Fitting a nanobody to a greasy, charged helical face on a RidA family protein

The target is a RidA family protein from Phycisphaerales, and the binder is a nanobody. The site is a chemical mixture. Helices present a greasy patch of phenylalanine, leucine, methionine and tyrosine, ringed by acidic side chains with a few basic ones among them, and a nearby loop adds a histidine. A binder has to cover the greasy part without stranding polar groups, and to put the right charge beside each acid. All the structures and outcomes here are computed predictions; no experiment has tested any of them.

Target sequence: MPHQRQRVLTGTTWEERNGYARAVRVGPFVYVSGTIAADEAGNIHAPESTFLQTMYALDKIEGALEKLGATKRDVVRTRIFVKHIRNQDDAGRAHLEFFGDLMPCCTMLEVSALASPMALVEIEVDAVIAAELPGG
Starting nanobody sequence: QVQLQESGGGLVQAGGSLRLSCAASGTIRNVLFEGWYRQAPGKEREFVATITAGGTTYYADSVKGRFTISRDNAKNTVYLQMNSLKPEDTAVYYCAVIGRPDYGPDYWGQGTQVTVSS

The two are predicted to dock like this:
């Protein structure tokens, strides 16, 4: 039987304008949209720091996961899109601090542009709530 | 409402040192970062130093090796030790507490002036 689709909406103009949710859950599977370090007013936190933006974005992702009954322990894959590859170590340090020994799969790529000109990083995640998978 | 109060600013000769303090008037929950920002006349506010909730420190390239951020949890106070000061460090320094998104607000101090003479 198909599972109900649960969504997280944060009320941004981007969500309404472009028809997407911050996060979606179907059964044990949770997907969080590309997330940048934008605050409630839409301003990018710490425009000069990839490390701080990565930490901020990951915390927003954690909030979205928690609203859907998941935690960072359920994350199986991260994709990190950086504006400047020379800052990969700053993004990586933030990723390590956030995930520690959880060690999700990770892809990190340089991109030519992000949708917000002050954004240095955008992150999406996939999660699986393993406790809700069938036993056999 | 919690307030942040900076102290320790002032006038100092190039090469000198200052220690800034940021005391919170109450308990702040759901903190993501605690740190220092600065704004020179005619410039945008810029990041200086932060300490994460987990205790990791991070510095702007312009201050690495010269500035040290630290926290005294017993006193609910964050410090910025500024050594080898340069005229370009002249600015109003703001203490900030950045709340976890969706869980709490950001808090900013009123600022303290640091002036470095040549």
């Amino acid at each position: 039987m198909p599972h109900q689709r649960q969504r997280v909406l944060t009320g941004t103009t981007w969500e309404e304008r472009n028809g997407y949710a911050r996060a979606v859950r179907v059964g044990p599977f949770v997907y969080v949209s590309g997330t940048i370090a934008a605050d409630e007013a839409g301003n990018i936190h710490a425009p000069e720091s990839t490390f701080l933006q990565t930490m901020y974005a990951l915390d927003k992702i954690e909030g979205a996961l928690e609203k859907l009954g998941a935690t960072k322990r359920d994350v199986v894959r991260t994709r990190i899109f950086v504006k400047h590859i020379r800052n990969q170590d700053d993004a990586g340090r933030a990723h390590l601090e956030f995930f520690g020994d959880l060690m999700p799969c990770c892809t990190m790529l340089e991109v030519s542009a992000l949708a917000s000109p002050m954004a240095l990083v955008e992150i999406e995640v996939d999660a699986v709530i393993a406790a809700e998978l069938p036993g056999g | 409402q919690v307030q942040l109060q900076e102290s320790g600013g002032g006038l100092v000769q190039a090469g000198g040192s200052l220690r800034l303090s940021c005391a919170a008037s109450g308990t702040i929950r759901n903190v993501l970062f605690e740190g220092w920002y600065r704004q020179a006349p005619g410039k945008e506010r810029e990041f200086v130093a932060t300490i994460t909730a987990g205790g990791t420190t991070y510095y702007a390239d312009s201050v690495k090796g010269r500035f040290t951020i630290s926290r005294d949890n017993a006193k609910n106070t964050v410090y910025l030790q500024m050594n080898s000061l340069k005229p370009e460090d002249t600015a109003v320094y703001y203490c900030a507490v950045i709340g976890r998104p969706d869980y709490g607000p950001d808090y900013w101090g009123q600022g303290t002036q640091v002036t470095v003479s040549s």

Residues are counted straight along each chain, not by an antibody numbering scheme. In the starting model, the binder's Phe33, Phe47 and Thr50 covered the target's Leu52, with Phe33 also reaching Met55. Binder Thr52 and Thr56 hydrogen-bonded to target Glu97, Arg100 formed salt bridges with Asp59 and Glu62, and Tyr103 hydrogen-bonded to Glu66. This design was the first lead.

The first mutant put lysine in place of Thr56, in CDR2, where the threonine touched and hydrogen-bonded to target Glu97. Predicted interface score for this edit against the target: likely far worse than that of the current lead, which stayed. The model gave no trustworthy placement, so there are no new contacts to read. A positive charge facing Glu97 sounds favorable, so simple charge matching doesn't explain the result.

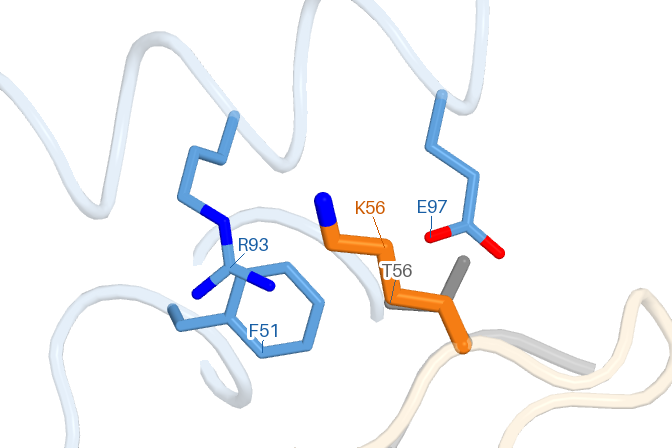
Lysine in place of binder Thr56 (orange, old side chain gray), laid onto the earlier pose near target Phe51, Arg93 and Glu97 (blue). Here and below, any dashes link polar atoms that lie close in one sampled model; the description keeps to bonds found in a majority of the models.

Next came histidine in place of Arg100, in CDR3. The arginine packed against target Asp59 and made salt bridges with Asp59 and Glu62. If I had to sum up the predicted effect in a word, it'd be worse, and by a wide margin; the lead was kept. Again the binding pose was unreliable. Histidine is smaller and carries much less positive charge at neutral pH, which probably leaves the two acids poorly answered.

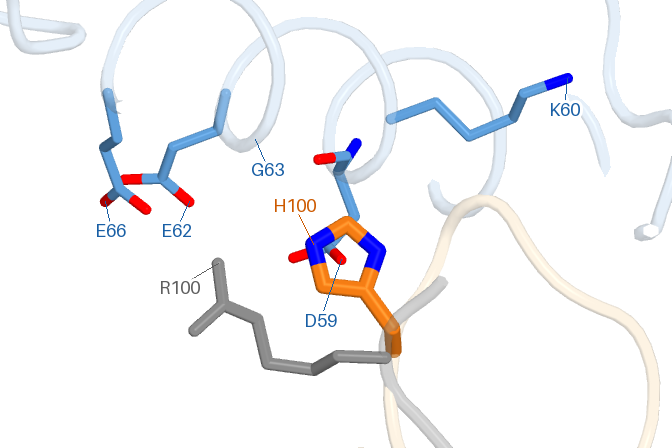
Histidine in place of binder Arg100, laid onto the earlier pose, with target Asp59, Lys60, Glu62, Gly63 and Glu66.

Another mutant had glycine in place of Thr52, a CDR2 residue that packed on target Phe51 and Glu97 and hydrogen-bonded to Glu97. The edit was predicted to render the binder far less potent at binding the target than the current lead, so it was dropped. No dependable pose emerged. Glycine has no side chain to supply either the packing or the hydrogen bond, and that loss is the likely reason.

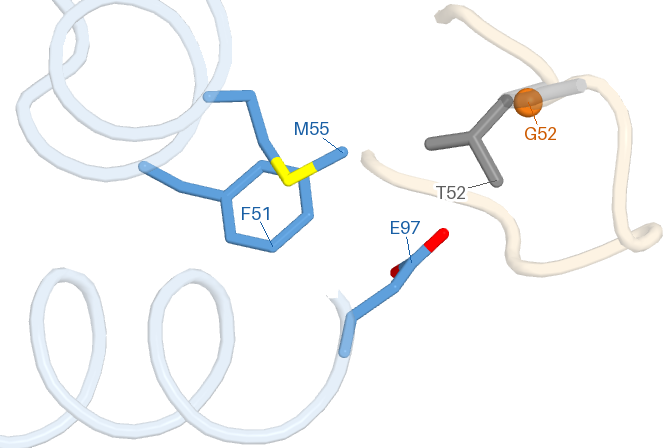
Glycine in place of binder Thr52, laid onto the earlier pose, with target Phe51, Met55 and Glu97.

In CDR3, proline took the place of Ile98, whose one listed contact was packing against target His45. Predicted interface score for this edit: likely far worse than that of the current lead, which remained in place. The model could not place the mutant with confidence. Proline is still greasy but smaller, so lost bulk beside His45 may contribute, though one contact hardly accounts for so large a drop.

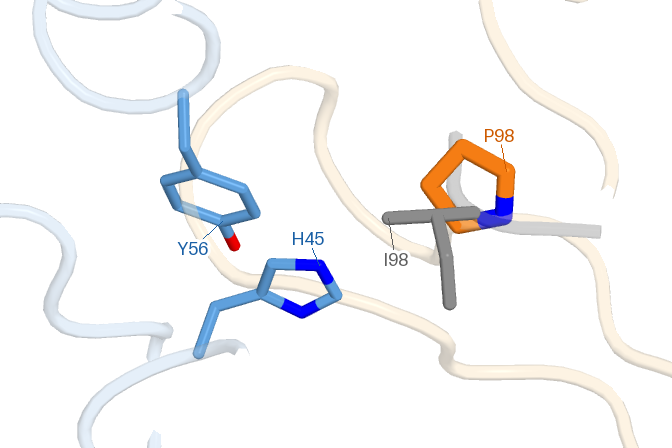
Proline in place of binder Ile98, laid onto the earlier pose, with target His45 and Tyr56.

The following mutant carried arginine in place of Tyr58, at the end of CDR2. The tyrosine packed on target Phe51 and Asp90 and hydrogen-bonded to Asp90. In a word, the predicted effect was worse, again by a lot, and the edit was not kept. With no reliable pose, the cause stays open: arginine's charge is opposite to that of Asp90, so charge at that contact does not explain it.

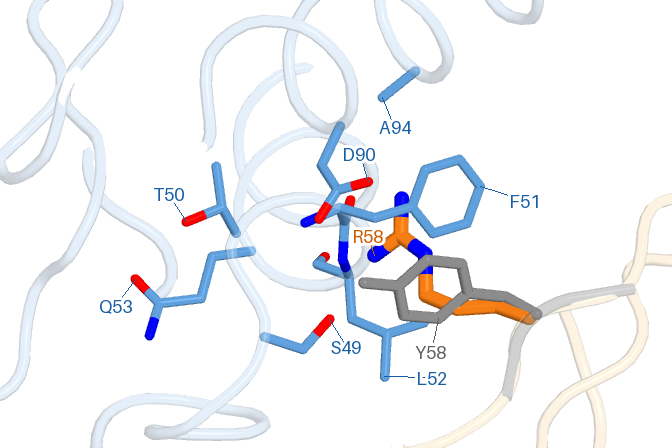
Arginine in place of binder Tyr58, laid onto the earlier pose, with target residues including Phe51, Leu52, Asp90 and Ala94.

Alanine then replaced Pro101, a CDR3 residue packed against target Tyr56, Asp59 and Lys60. This edit was predicted to leave the binder about as potent as the current lead, which stayed unchanged. Ala101 still touched Tyr56 and Lys60, and its backbone hydrogen-bonded to Asp59, while binder Arg100 gained a salt bridge with Glu66. These new polar contacts may offset the smaller side chain.

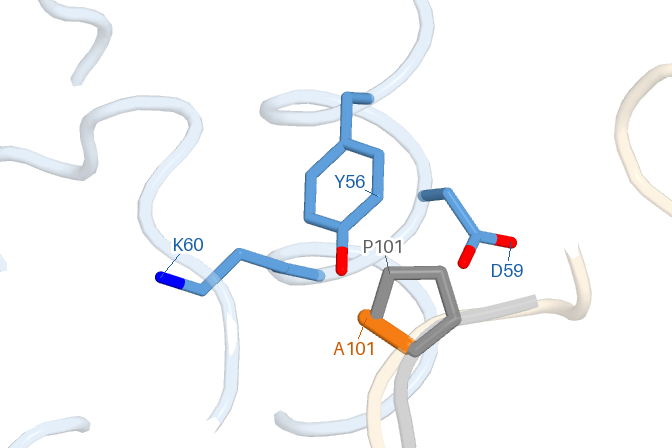
Alanine in place of binder Pro101, with target Tyr56, Asp59 and Lys60.

Position 52 came up again, this time with asparagine in place of Thr52, which still packed on target Phe51 and Glu97 and hydrogen-bonded to Glu97. Predicted interface score for this edit: likely far worse than that of the current lead, so the threonine stayed. No pose could be trusted. Asparagine can hydrogen-bond too, so polarity alone seems not to be enough; it lacks threonine's methyl group, which may matter beside Phe51.

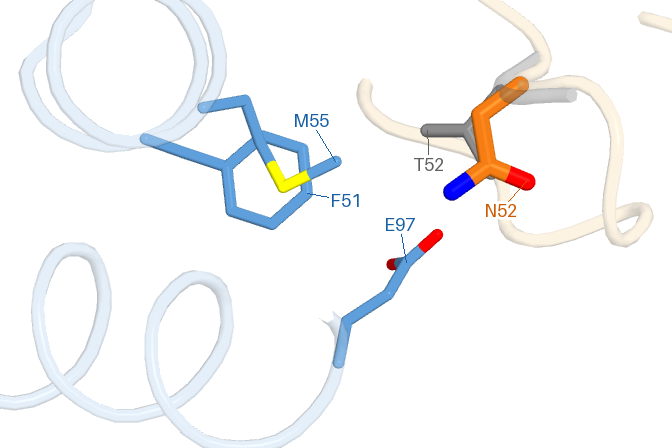
Asparagine in place of binder Thr52, laid onto the earlier pose, with target Phe51, Met55 and Glu97.

At position 58, serine now stood in place of Tyr58, the residue that packed on target Phe51 and Asp90 and hydrogen-bonded to Asp90. Summed up in a word, the predicted effect was better, and this mutant became the current lead. Ser58 kept only the Phe51 contact. Elsewhere, the binder's framework Tyr37 now packed on and hydrogen-bonded to His45, though binder Glu46 came near Glu48, a like charge. The smaller side chain may let the surrounding interface settle more favorably.

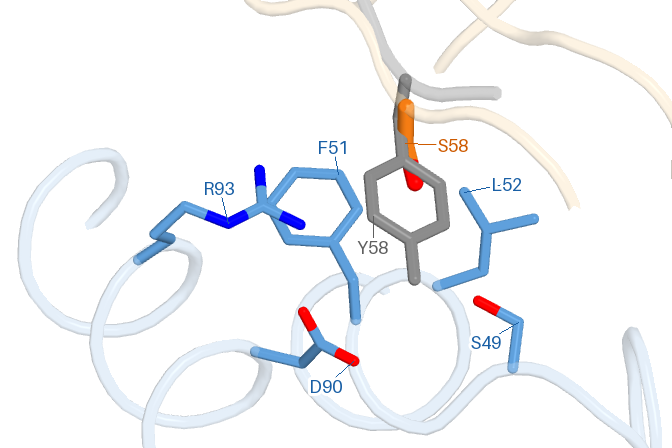
Serine in place of binder Tyr58, with target Ser49, Phe51, Leu52, Asp90 and Arg93.

On that new lead, arginine was placed at position 54 in place of Gly54, a CDR2 residue making only marginal contact with target Glu97. The edit was predicted to render the binder more potent than the current lead, and it was carried forward. Arg54 packed against Glu97. Its greater size and opposite charge plausibly suit that acid, although the model showed no salt bridge.

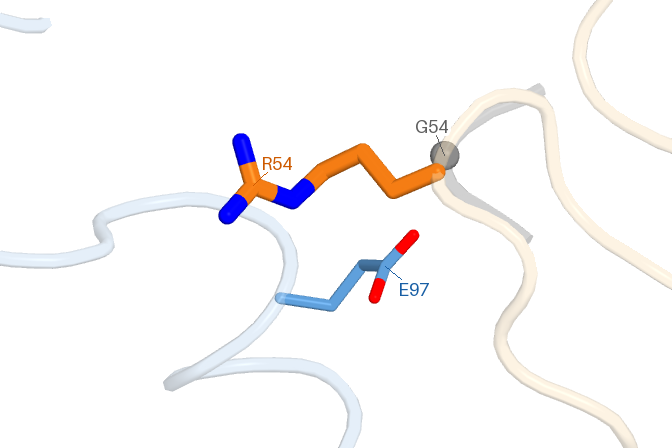
Arginine in place of binder Gly54, with target Glu97.

Next, tyrosine was tested in place of Phe33, in CDR1, where the phenylalanine packed on target Leu52 and Met55. Predicted interface score for this edit: likely better than that of the current lead, so it too was carried forward. Tyr33 packed on His45 and Leu52 and hydrogen-bonded to His45. Binder Thr52 now touched Met55, while Tyr37 gave up its hydrogen bond to His45. Tyrosine keeps an aromatic ring and adds a polar group, which probably suits this mixed spot.

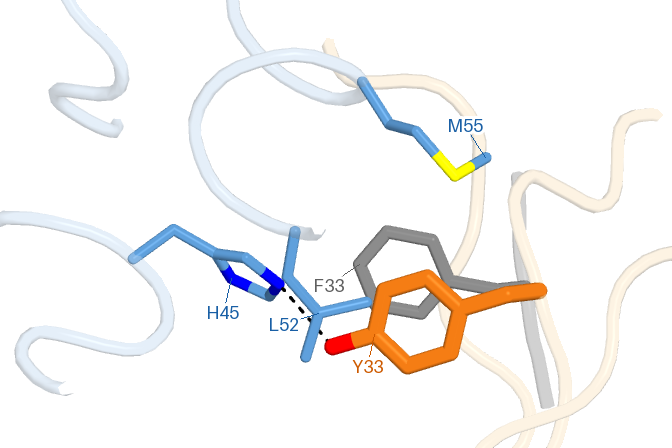
Tyrosine in place of binder Phe33, with target His45, Leu52 and Met55.

In CDR3, lysine was substituted for Tyr103, which packed on target Gly63 and hydrogen-bonded to Glu66. In a word, the predicted effect was neutral, and the lead did not change. Lys103 formed a salt bridge with Glu66 but lost the Gly63 contact. One favorable interaction with the acid seems to have been exchanged for another.

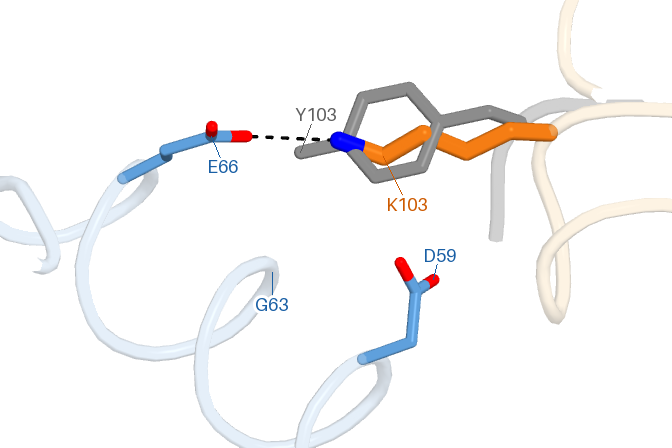
Lysine in place of binder Tyr103, with target Asp59, Gly63 and Glu66.

Isoleucine was then tried in place of Pro101, still packed against target Tyr56, Asp59 and Lys60. The prediction made this binder about equally potent, and the current lead was retained. Ile101 kept all three contacts and added a backbone hydrogen bond to Asp59. In exchange, Thr52 lost Met55, Ile98 lost His45 and Tyr103 lost Gly63. Local gains and distant losses may roughly cancel.

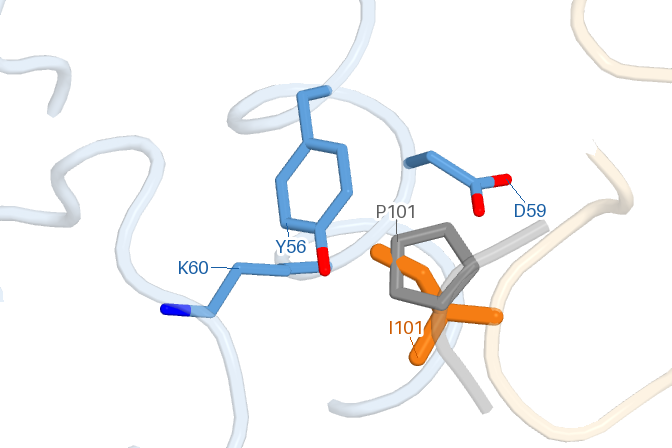
Isoleucine in place of binder Pro101, with target Tyr56, Asp59 and Lys60.

The next mutant had phenylalanine in place of Thr52, which in this lead packed on target Met55 and Glu97 and hydrogen-bonded to Glu97. Predicted interface score for this edit: likely worse than that of the current lead, so it was set aside. Phe52 covered Phe51, Leu52 and Met55, and Arg100 gained a salt bridge with Glu66. But the hydrogen bond to Glu97 was gone, as were Arg54's packing on Glu97 and Leu32's on Met55. More greasy contact probably did not repay what was lost around the acid.

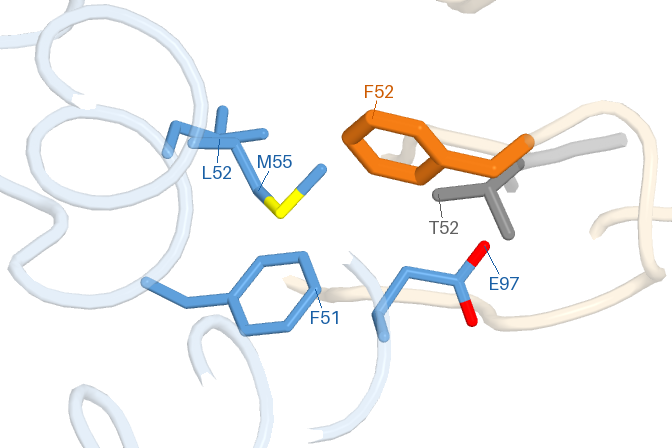
Phenylalanine in place of binder Thr52, with target Phe51, Leu52, Met55 and Glu97.

Histidine in place of Tyr103 followed, the tyrosine having packed on target Gly63 and hydrogen-bonded to Glu66. The one-word summary of the prediction is neutral, and the lead stood. His103 made only faint contact with Asp59, Gly63 and Glu66, while Arg100 picked up a salt bridge with Glu66. That second link to the acid may compensate for the weaker one.

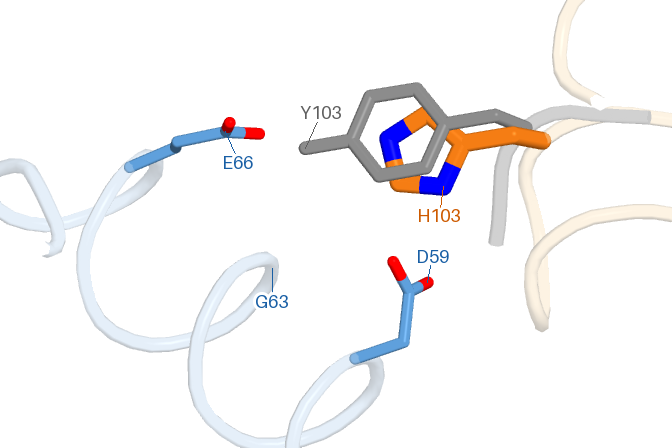
Histidine in place of binder Tyr103, with target Asp59, Gly63 and Glu66.

Alanine was next put in place of Tyr33, the CDR1 residue packed on target His45 and Leu52 and hydrogen-bonded to His45. This edit was predicted to render the binder far less potent than the current lead, and it was rejected. Ala33 just grazed Leu52. Thr50 and Thr52 moved onto Phe51, but Thr52 lost Met55 and Tyr103 lost Gly63. Losing both the ring and the polar group is the likely cause.

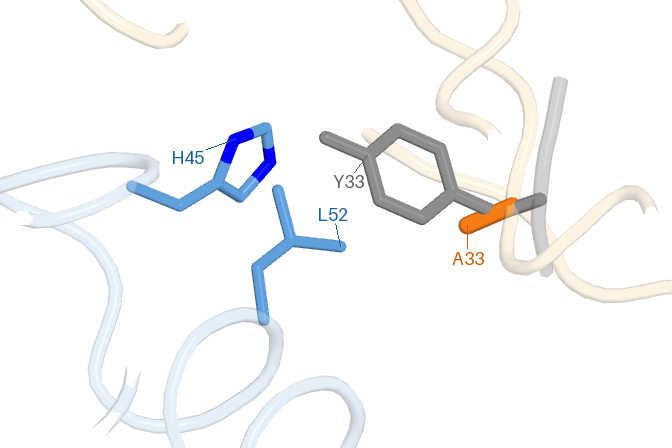
Alanine in place of binder Tyr33, with target His45 and Leu52.

Leucine was also modelled in place of Tyr33, with the same packing on target His45 and Leu52 and the same hydrogen bond to His45 at stake. Predicted interface score for this edit: likely far worse than that of the current lead, which was kept. Leu33 packed on Leu52 and Met55 but no longer touched His45, and Thr52 lost Met55. Greasy bulk without an aromatic ring or polar group appears insufficient.

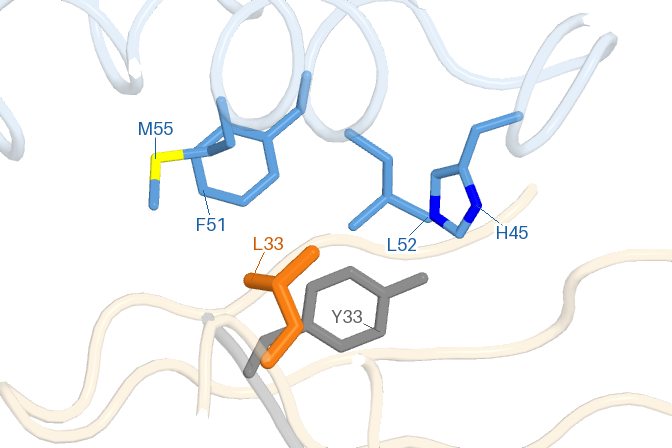
Leucine in place of binder Tyr33, with target His45, Phe51, Leu52 and Met55.

Position 58 was then switched back, with tyrosine in place of Ser58, whose listed contact was packing on target Phe51. In a word, the predicted effect was worse, and serine stayed. Tyr58 recovered its packing on Phe51 and Asp90 and its hydrogen bond to Asp90. Those extra contacts evidently did not bring a better prediction; the larger side chain may cost more than they return.

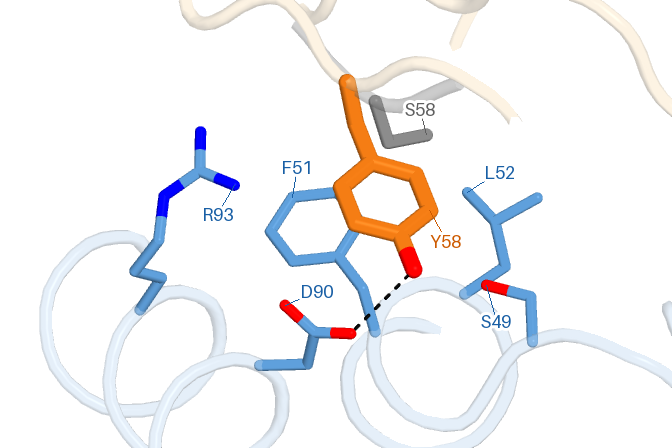
Tyrosine in place of binder Ser58, with target Ser49, Phe51, Leu52, Asp90 and Arg93.

Glutamate was placed at position 101 instead of Pro101, which packed on target Tyr56, Asp59 and Lys60. The edit was predicted to render the binder less potent than the current lead, and it was not adopted. Glu101's backbone hydrogen-bonded to Asp59, but its side chain brought a negative charge close to that same acid. Asp102 gained a salt bridge with Lys67, while Thr52 lost Met55 and Tyr103 lost Gly63. Repulsion from Asp59 is the likeliest problem.

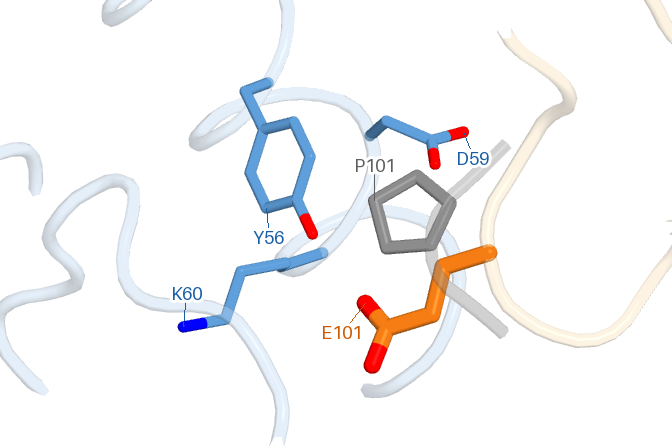
Glutamate in place of binder Pro101, with target Tyr56, Asp59 and Lys60.

The overall best design therefore carries three edits: tyrosine in place of Phe33, arginine in place of Gly54 and serine in place of Tyr58. It was predicted to be far better than the starting nanobody, with a confidently modelled interface.

Final nanobody sequence: QVQLQESGGGLVQAGGSLRLSCAASGTIRNVLYEGWYRQAPGKEREFVATITARGTTSYADSVKGRFTISRDNAKNTVYLQMNSLKPEDTAVYYCAVIGRPDYGPDYWGQGTQVTVSS

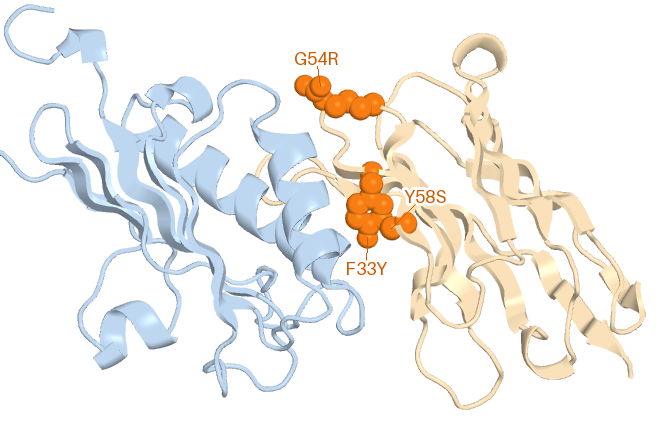
The whole final complex, target in pale blue and binder in pale orange, with the side chains that differ from the start shown as orange spheres.

For this target, the predictions favor an aromatic residue with a polar group at binder position 33, facing His45 and Leu52: tyrosine improved on phenylalanine, and alanine and leucine fell far behind tyrosine. Position 52 favors threonine, small but able both to pack and to hydrogen-bond to Glu97; glycine, asparagine and phenylalanine all did worse. Position 58 favors small serine over tyrosine, a preference seen in both directions, and arginine also fared badly there when tested against tyrosine.

Beside the acids, arginine is favored at position 100, near Asp59 and Glu62, and at 54, near Glu97. Yet positive charge is no universal remedy, since lysine at 56 was far worse than threonine. Position 98 favors isoleucine over proline. Position 103 is forgiving, with tyrosine, lysine and histidine about equal. Position 101 accepts proline, alanine or isoleucine, but a negative charge beside Asp59 is best avoided. Leu32, Phe47 and Thr50 also cover the greasy patch in the model, but they were never varied, so their importance remains untested even computationally.